Designing a minibinder against Pediococcus diamine N-acetyltransferase

The surface this binder covered on Pediococcus diamine N-acetyltransferase spanned helices, strands and the loops between them, mixing hydrophobic patches with polar and acidic side chains. All binding outcomes below were predicted from computed structures of the two proteins together, and nothing was measured.

Target sequence: MADEVSFVEGQAEDAQGIVQLIQKLESETTSIEFDDAISKLSLEQIGENLNLIQQSPLNFLLIAKLGETPIGIVTLIETDEVKHRAELGVGVLKDYWHNGIGTMLVDEALYWAKQFSWLEQVWLAVLDNNQYAIQIYQNLGFQTKTPPTMDGQGRQIIKMELSLT

Starting binder, 81 residues: DREREARELLREIAAAGEPDDELIAELVERFADNPEFLRELLSGGPEQLTEEQRGRALSAIARWFRVHNVAPGRSDDDDEL

The two are predicted to dock like this:
């Protein structure tokens, strides 16, 4: 059986699968959003960018694959405003929820951040009513440092941070 | 056009030797939507950009793949992650 889930950094050969994964994730929920500009890239350009991300000491992109099919993604992306601080984002296709895949993706990203990166902090945003996710992130060492804020859509958002230094 | 301006800026960087951080940050910001241009900036050889300047360009490339777990829209299904 070749139906085992594997976790690999995205490579050029994964470009089409990652695009399909992104599209499906966006169709499944409004809690996950990707930059609209990615739709403007050719598959060749996406593949080249995936290879370049692997060279970055501040950015990370890991996918969960069932066989050859991407079913989940985690990213650490450095934000412009705070040096060596990255936003963590994670998404898993609904058909594969409740199998621990999202937690495994986050665990791998934090391991990379602690062992191989120049990152000094990781942050994330989560809806204040998502107690399941908040508890998972708290168990991983994330802490809420600011009061909840309201986005422009009226949703209450908690920002959580993890110091790596 | 923006592509011609970008090529002129790359030529100025190559001529100047050590580009200043403010120029690199401006170039990366203005052309963050042009991955071929950013690759050309990165391909200027190991000695043209500092590791920090290269990191900024790599982060611009990576931002296209940024996953936002909390979108500006409504959320009905966020009980997982």

A script chose the swaps, and each variant was built on the current lead and compared with it. Residues belong to the binder unless marked as the target's.

1. W64->R/V67->I scored level with the starting design, which remained the current lead. In helix 4, arginine only grazed target A37 and L41, where tryptophan had packed. In the following loop, I67 kept most of valine's contacts, including target F34, I73 and T75, suggesting room for either branched side chain.

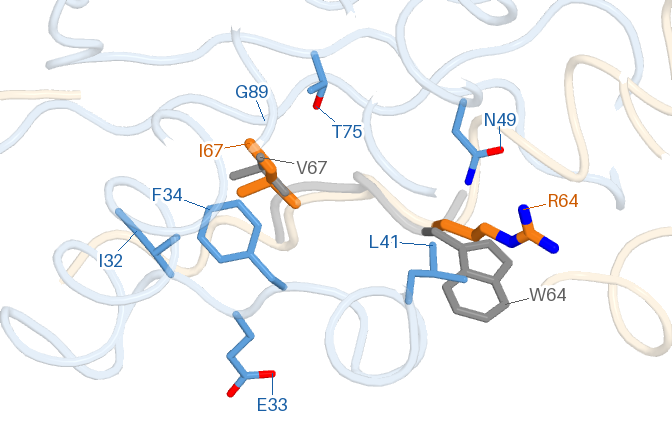
V67->I and W64->R near target F34, L41, N49 and T75, with old side chains gray, new ones orange and target residues blue. Dashes in these pictures mark polar contacts in a single prediction; the text follows the consensus of the predictions, so the two can differ.

2. F65->L/D78->A left predicted binding about the same and was not kept. Leucine still met target I38, L50, I53 and L61, though no longer I46 or N49, so it apparently filled enough of this hydrophobic pocket. In the tail, A78 settled against target N130.

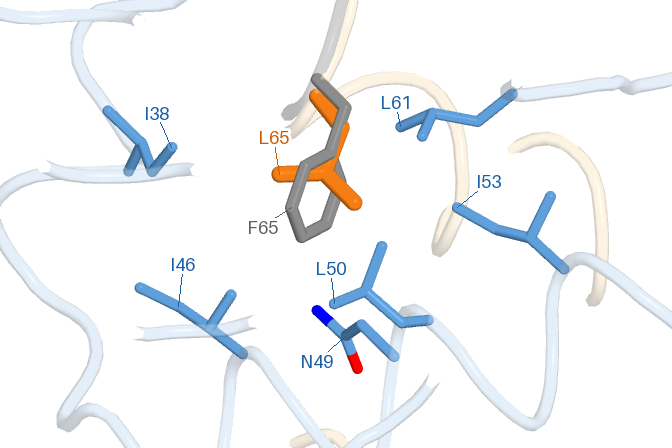
F65->L among target I38, I46, N49, L50, I53 and L61.

3. V67->L/H68->N was expected to leave affinity unchanged and was set aside. Leucine exchanged target I73 and T75 for I32. N68 stopped packing against target E33 but preserved the hydrogen bond between their backbones, which needs no particular side chain.

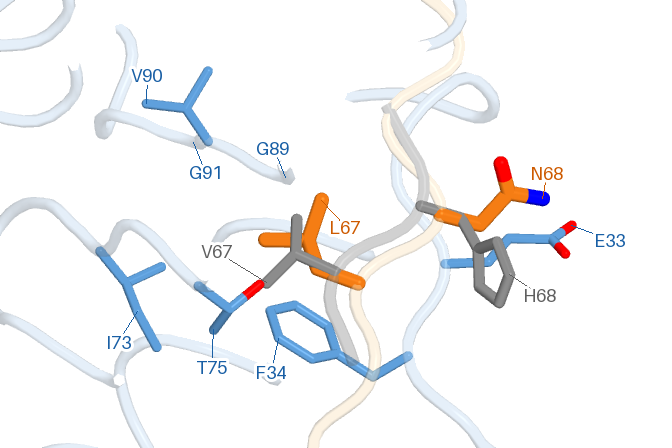
V67->L and H68->N beside target E33, F34, I73 and T75.

4. F31->H/A32->L was predicted to improve binding and became the current lead. Neither old residue had touched the target steadily, nor did H31, but L32 formed a backbone hydrogen bond to target N49. Farther away, R56 gained a salt bridge with target E78, so the pair may have changed how the binder sat.

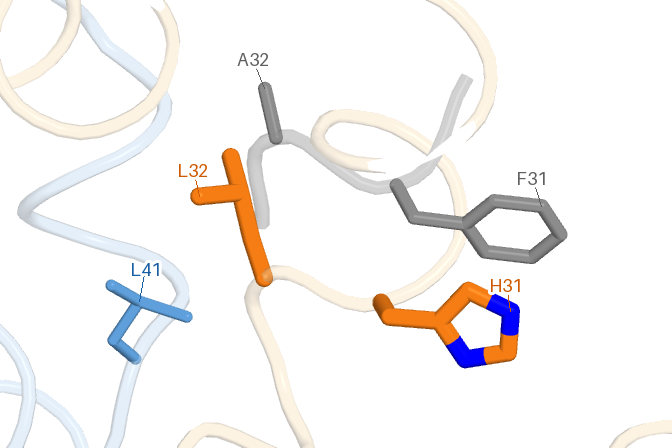
A32->L and F31->H with target L41, the old binder superimposed on the new pose.

5. E51->D/A62->W/V70->I/E80->S scored far below the current lead and was dropped. The binder could not be placed reliably, leaving its new contacts unknown. A62 had nestled against target I53, N59 and I77, where tryptophan was plausibly too large, although any of the swaps could have contributed.

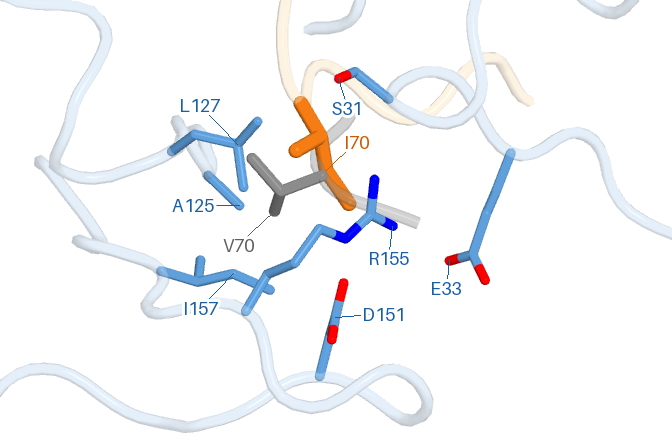
V70->I with target S31, A125, L127 and I157.

6. H68->W/D78->A made no real difference to predicted affinity and was not adopted. Tryptophan still lay against target E33 but lost histidine's hydrogen bonds to target E33 and E87. New contacts, including A78 against target N130, may have compensated.

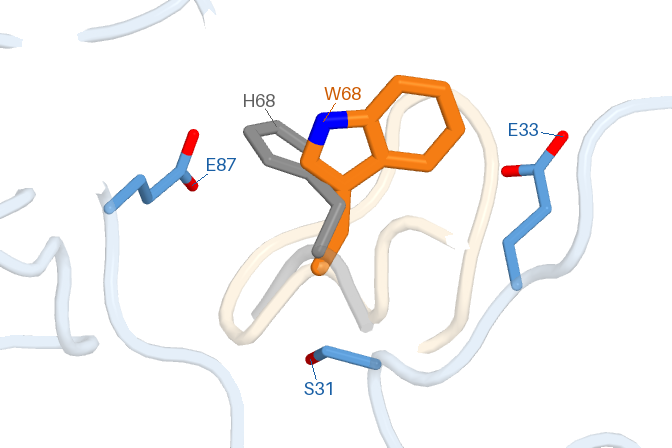
H68->W beside target S31, E33 and E87.

7. S43->F/G55->A/V67->I/H68->W was expected to enhance affinity, and all four swaps were carried forward. Two previously unengaged helix positions joined the interface: F43 against target Q55, and A55 against target P57 and W118. Alanine also favors a helix more than glycine does. I67 retained most of valine's packing, while W68 reached target F34. Those last two swaps had appeared in neutral variants, which pointed toward the helix swaps without isolating either.

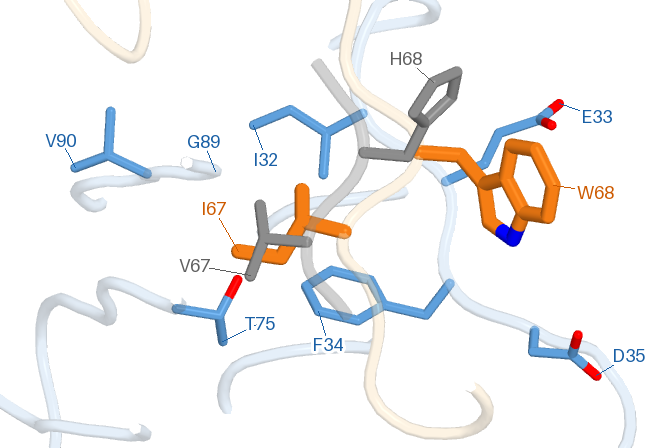
V67->I and H68->W near target E33, F34, T75 and G89.

8. With G73->A/R74->F, predicted binding held steady and the current lead stayed. A73 made only glancing contact, whereas F74 packed against target V90, V92, G102 and I136, which arginine had not. The contacts did not explain why this added hydrophobic packing brought no gain.

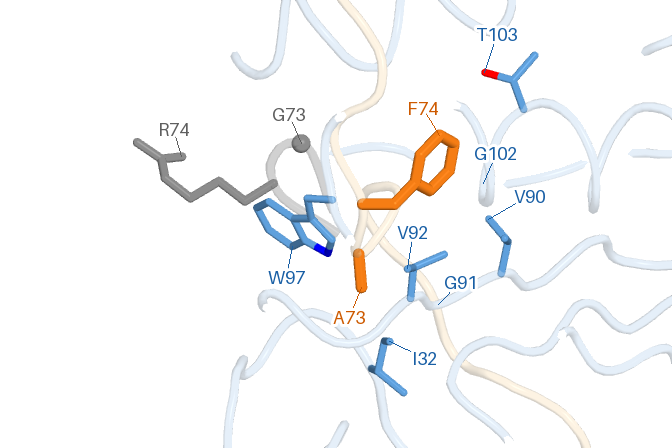
R74->F and G73->A near target V90, V92, W97 and G102, the old binder overlaid on the new pose.

9. R63->E/D78->A scored on a par with the current lead and was not kept. Glutamate gave up arginine's packing against target I77 and D80, while A78 traded a backbone hydrogen bond to target H98 for contact with target N130. Losses and gains may have balanced.

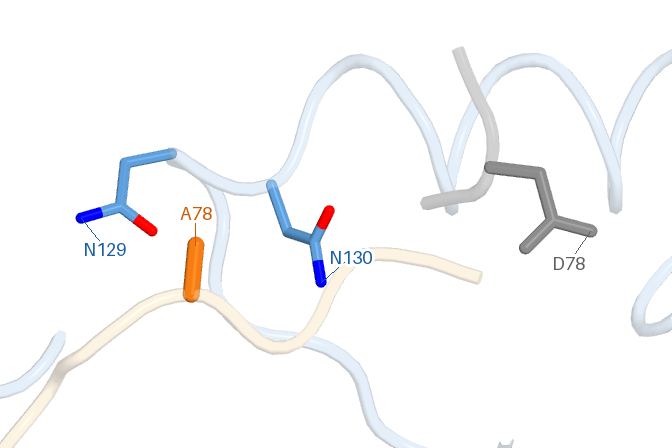
D78->A beside target N129 and N130, the old binder superimposed on the new pose.

10. D33->T/R56->Y was predicted to impair binding and was discarded. Tyrosine lost the salt bridge to target E78 and found no steady partner. T33 kept its backbone bond to target Q45 and added packing on target L41, but neighboring L32 lost its bond to target N49. Either lost interaction could have mattered.

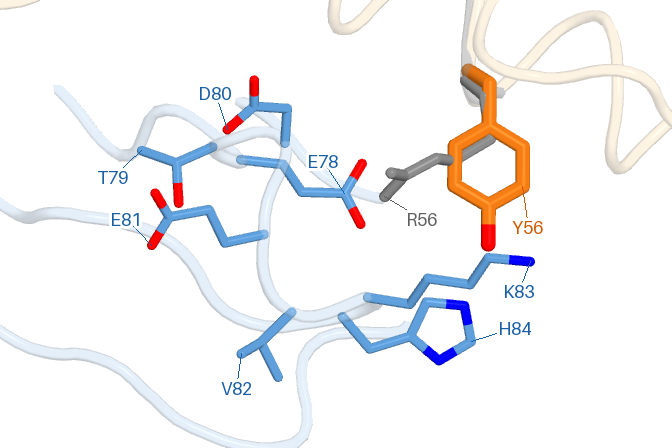
R56->Y by the target loop running from E78 to H84.

11. I61->A/A62->T/F65->Y/D77->W was expected to reduce affinity sharply and was rejected. No dependable model of the complex emerged. Three swaps altered the helix 4 face that had met target N49, L52 and I53. Lost packing at 61, crowding at 62 and a buried hydroxyl at 65 were all possible causes.

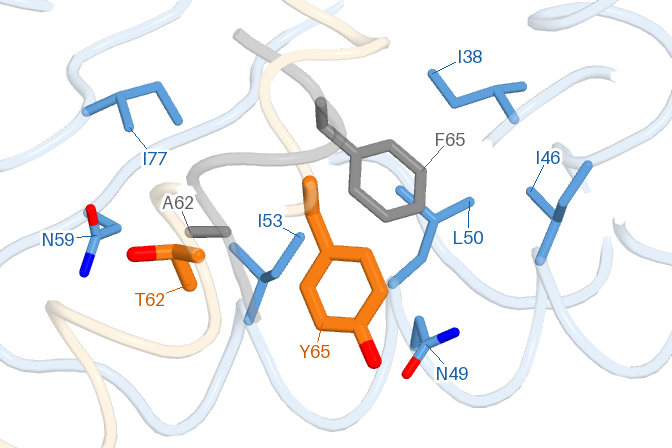
F65->Y and A62->T among target I38, L50, I53 and N59, the variant overlaid on the earlier design's pose.

12. E52->T/A55->M scored below the current lead and went no further. Threonine lost glutamate's hydrogen bond to target H84, perhaps being too short to reach. Methionine touched the same target residues as alanine, P57 and W118, so its bulk added no partners.

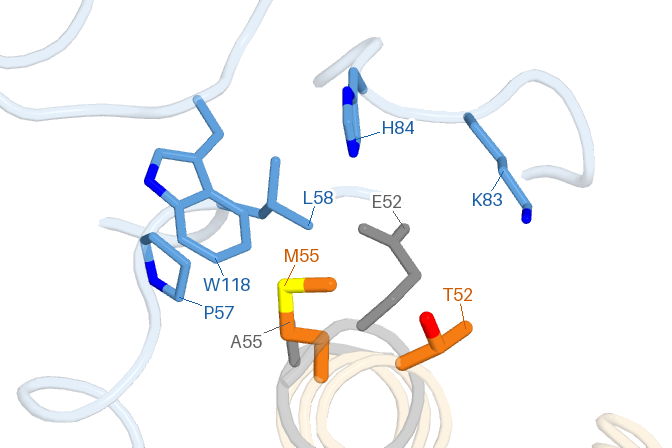
A55->M and E52->T near target P57, H84 and W118.

13. R56->S/W68->R/A71->Y/E80->I was predicted to be neutral and was not retained. I80 gained hydrophobic contacts with target I32, V90 and W97, Y71 exchanged a backbone bond to target A125 for packing on target S31, and R68 lost target F34. S56 gave up the salt bridge to target E78, suggesting that this bridge was dispensable or could be offset.

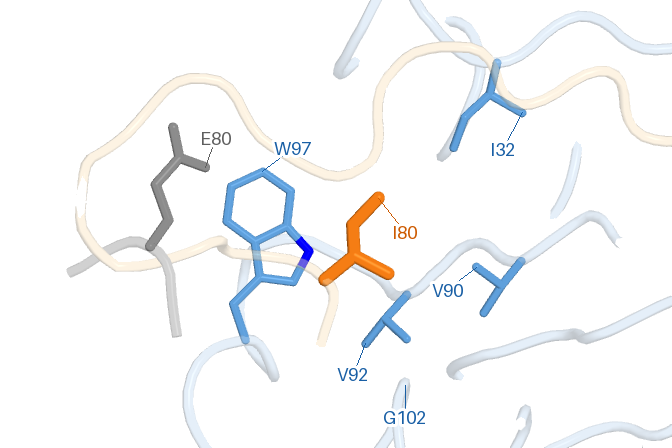
E80->I near target I32, V90 and W97, the old binder superimposed on the new pose.

14. D33->L/W68->I was expected to reduce affinity, so the current lead stood. Both positions kept their backbone bonds, but I68 lost target F34, as R68 had in a neutral variant. As with D33->T, the bond from L32 to target N49 disappeared, hinting that aspartate helped shape this loop.

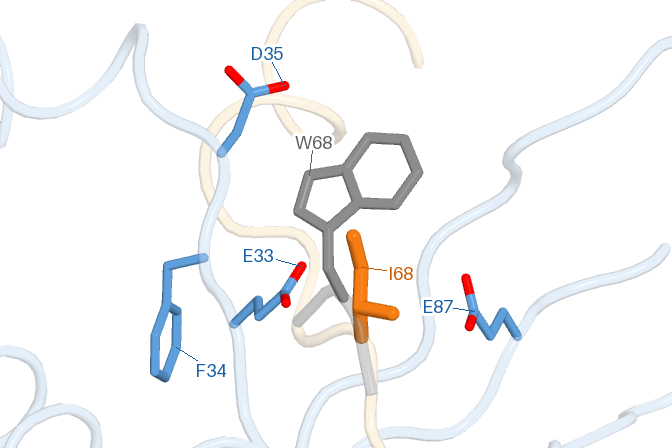
W68->I beside target E33, F34, D35 and E87.

15. A62->L/R63->N/F65->N/D79->T was predicted to impair binding severely and was dropped. Its placement was too uncertain to read contacts from. Leucine may have crowded alanine's site beside target I53 and N59, and polar asparagine probably suited phenylalanine's hydrophobic pocket poorly.

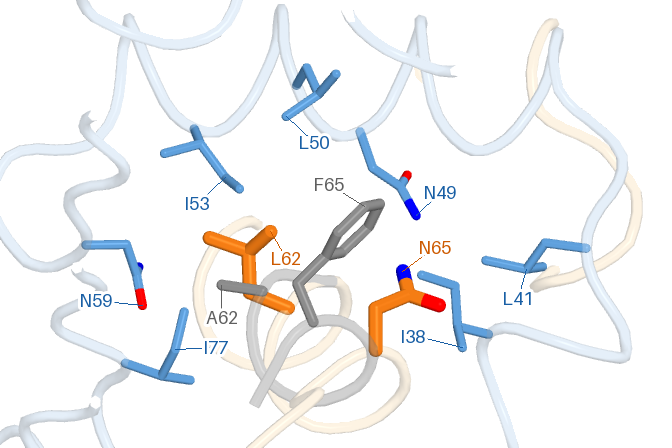
F65->N and A62->L among target I38, L50, I53, N59 and I77.

16. W64->Q/N69->R scored about even with the current lead and was passed over. Q64 packed against target I38 and N49 instead of D35 and A37. R69 turned loose contacts into hydrogen bonds with target S31 and the target V90 backbone, possibly offset by packing lost at A62, F65 and V70.

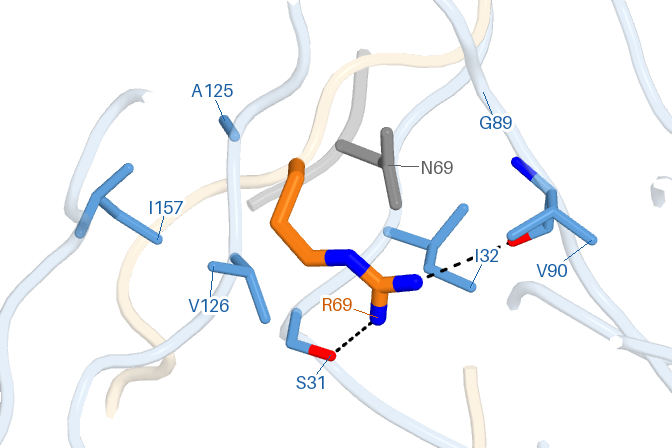
N69->R near target S31, I32, V90 and A125.

17. W64->I/D78->A scored above the current lead and replaced it. The more compact isoleucine kept target A37 and exchanged target D35 for N49. A78 again met target N130 in place of H98, and E51 gained packing on target W118. D78->A had appeared in three neutral variants, making isoleucine the likelier contributor, though neither swap was tested alone.

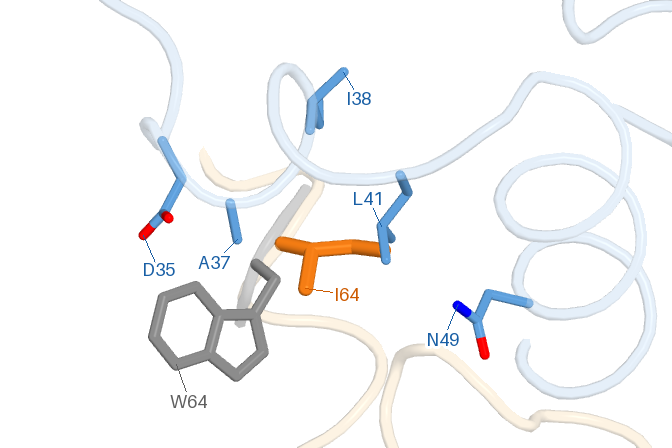
W64->I among target D35, A37, I38, L41 and N49.

18. For R66->Y/W68->H, predicted affinity was essentially unchanged, and neither swap was kept. Tyrosine replaced the salt bridge to target E87 with a hydrogen bond and packing, and added a backbone bond with target D35. These may have made up for the lost charge pair and for H68 no longer reaching target F34.

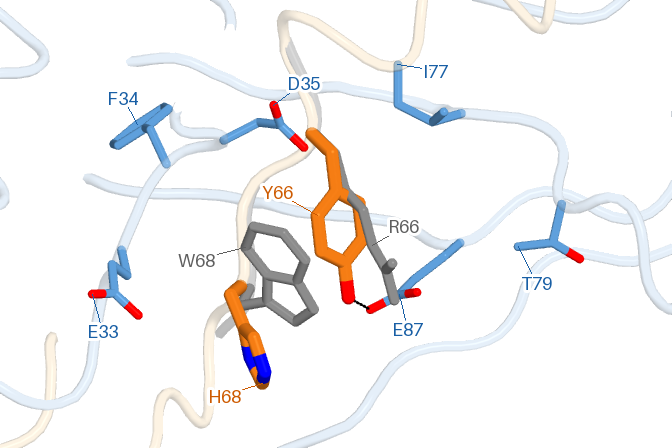
R66->Y and W68->H near target E33, F34, D35 and E87.

The best design was variant 17, which carried F31->H/A32->L/S43->F/G55->A/W64->I/V67->I/H68->W/D78->A. It scored far above the start in predicted binding, with a confidently modeled interface.

Final sequence: DREREARELLREIAAAGEPDDELIAELVERHLDNPEFLRELLFGGPEQLTEEQRARALSAIARIFRIWNVAPGRSDDADEL

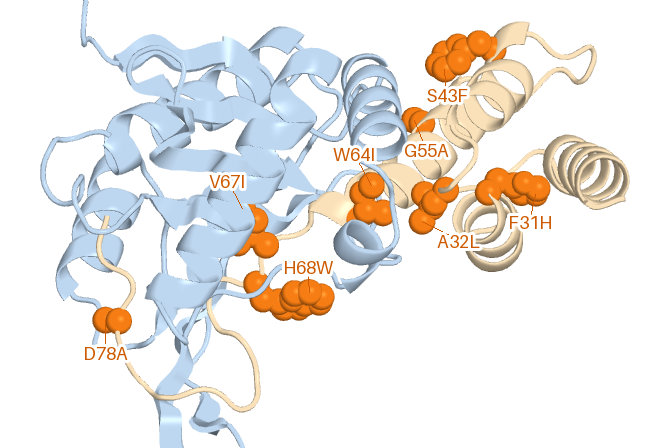
The whole final complex, with the target pale blue, the binder pale orange and side chains changed from the start as orange spheres.

Against this target, the predictions favored a closely fitted helix 4. L58, I61, A62 and F65 covered the target surface around N49, L52 and I53, with a large nonpolar residue at 65 filling the pocket. The best design paired these with alanine at 55 and isoleucine at 64, while polar E52, R56 and S59 engaged target H84, E78 and N59. Beyond the helix, an aliphatic residue at 67 sat against target F34, and positions 68 to 71 formed hydrogen bonds involving the backbone. This loop and the tail accepted varied side chains, but extra contacts there did not reliably raise predicted affinity.

The predictions argued most strongly against enlarging A62, which all three large drops shared, and against polar groups at 65, which two shared. They also favored keeping D33 and the E52/A55 pair. Every variant combined swaps, so these preferences for individual positions remain inferences.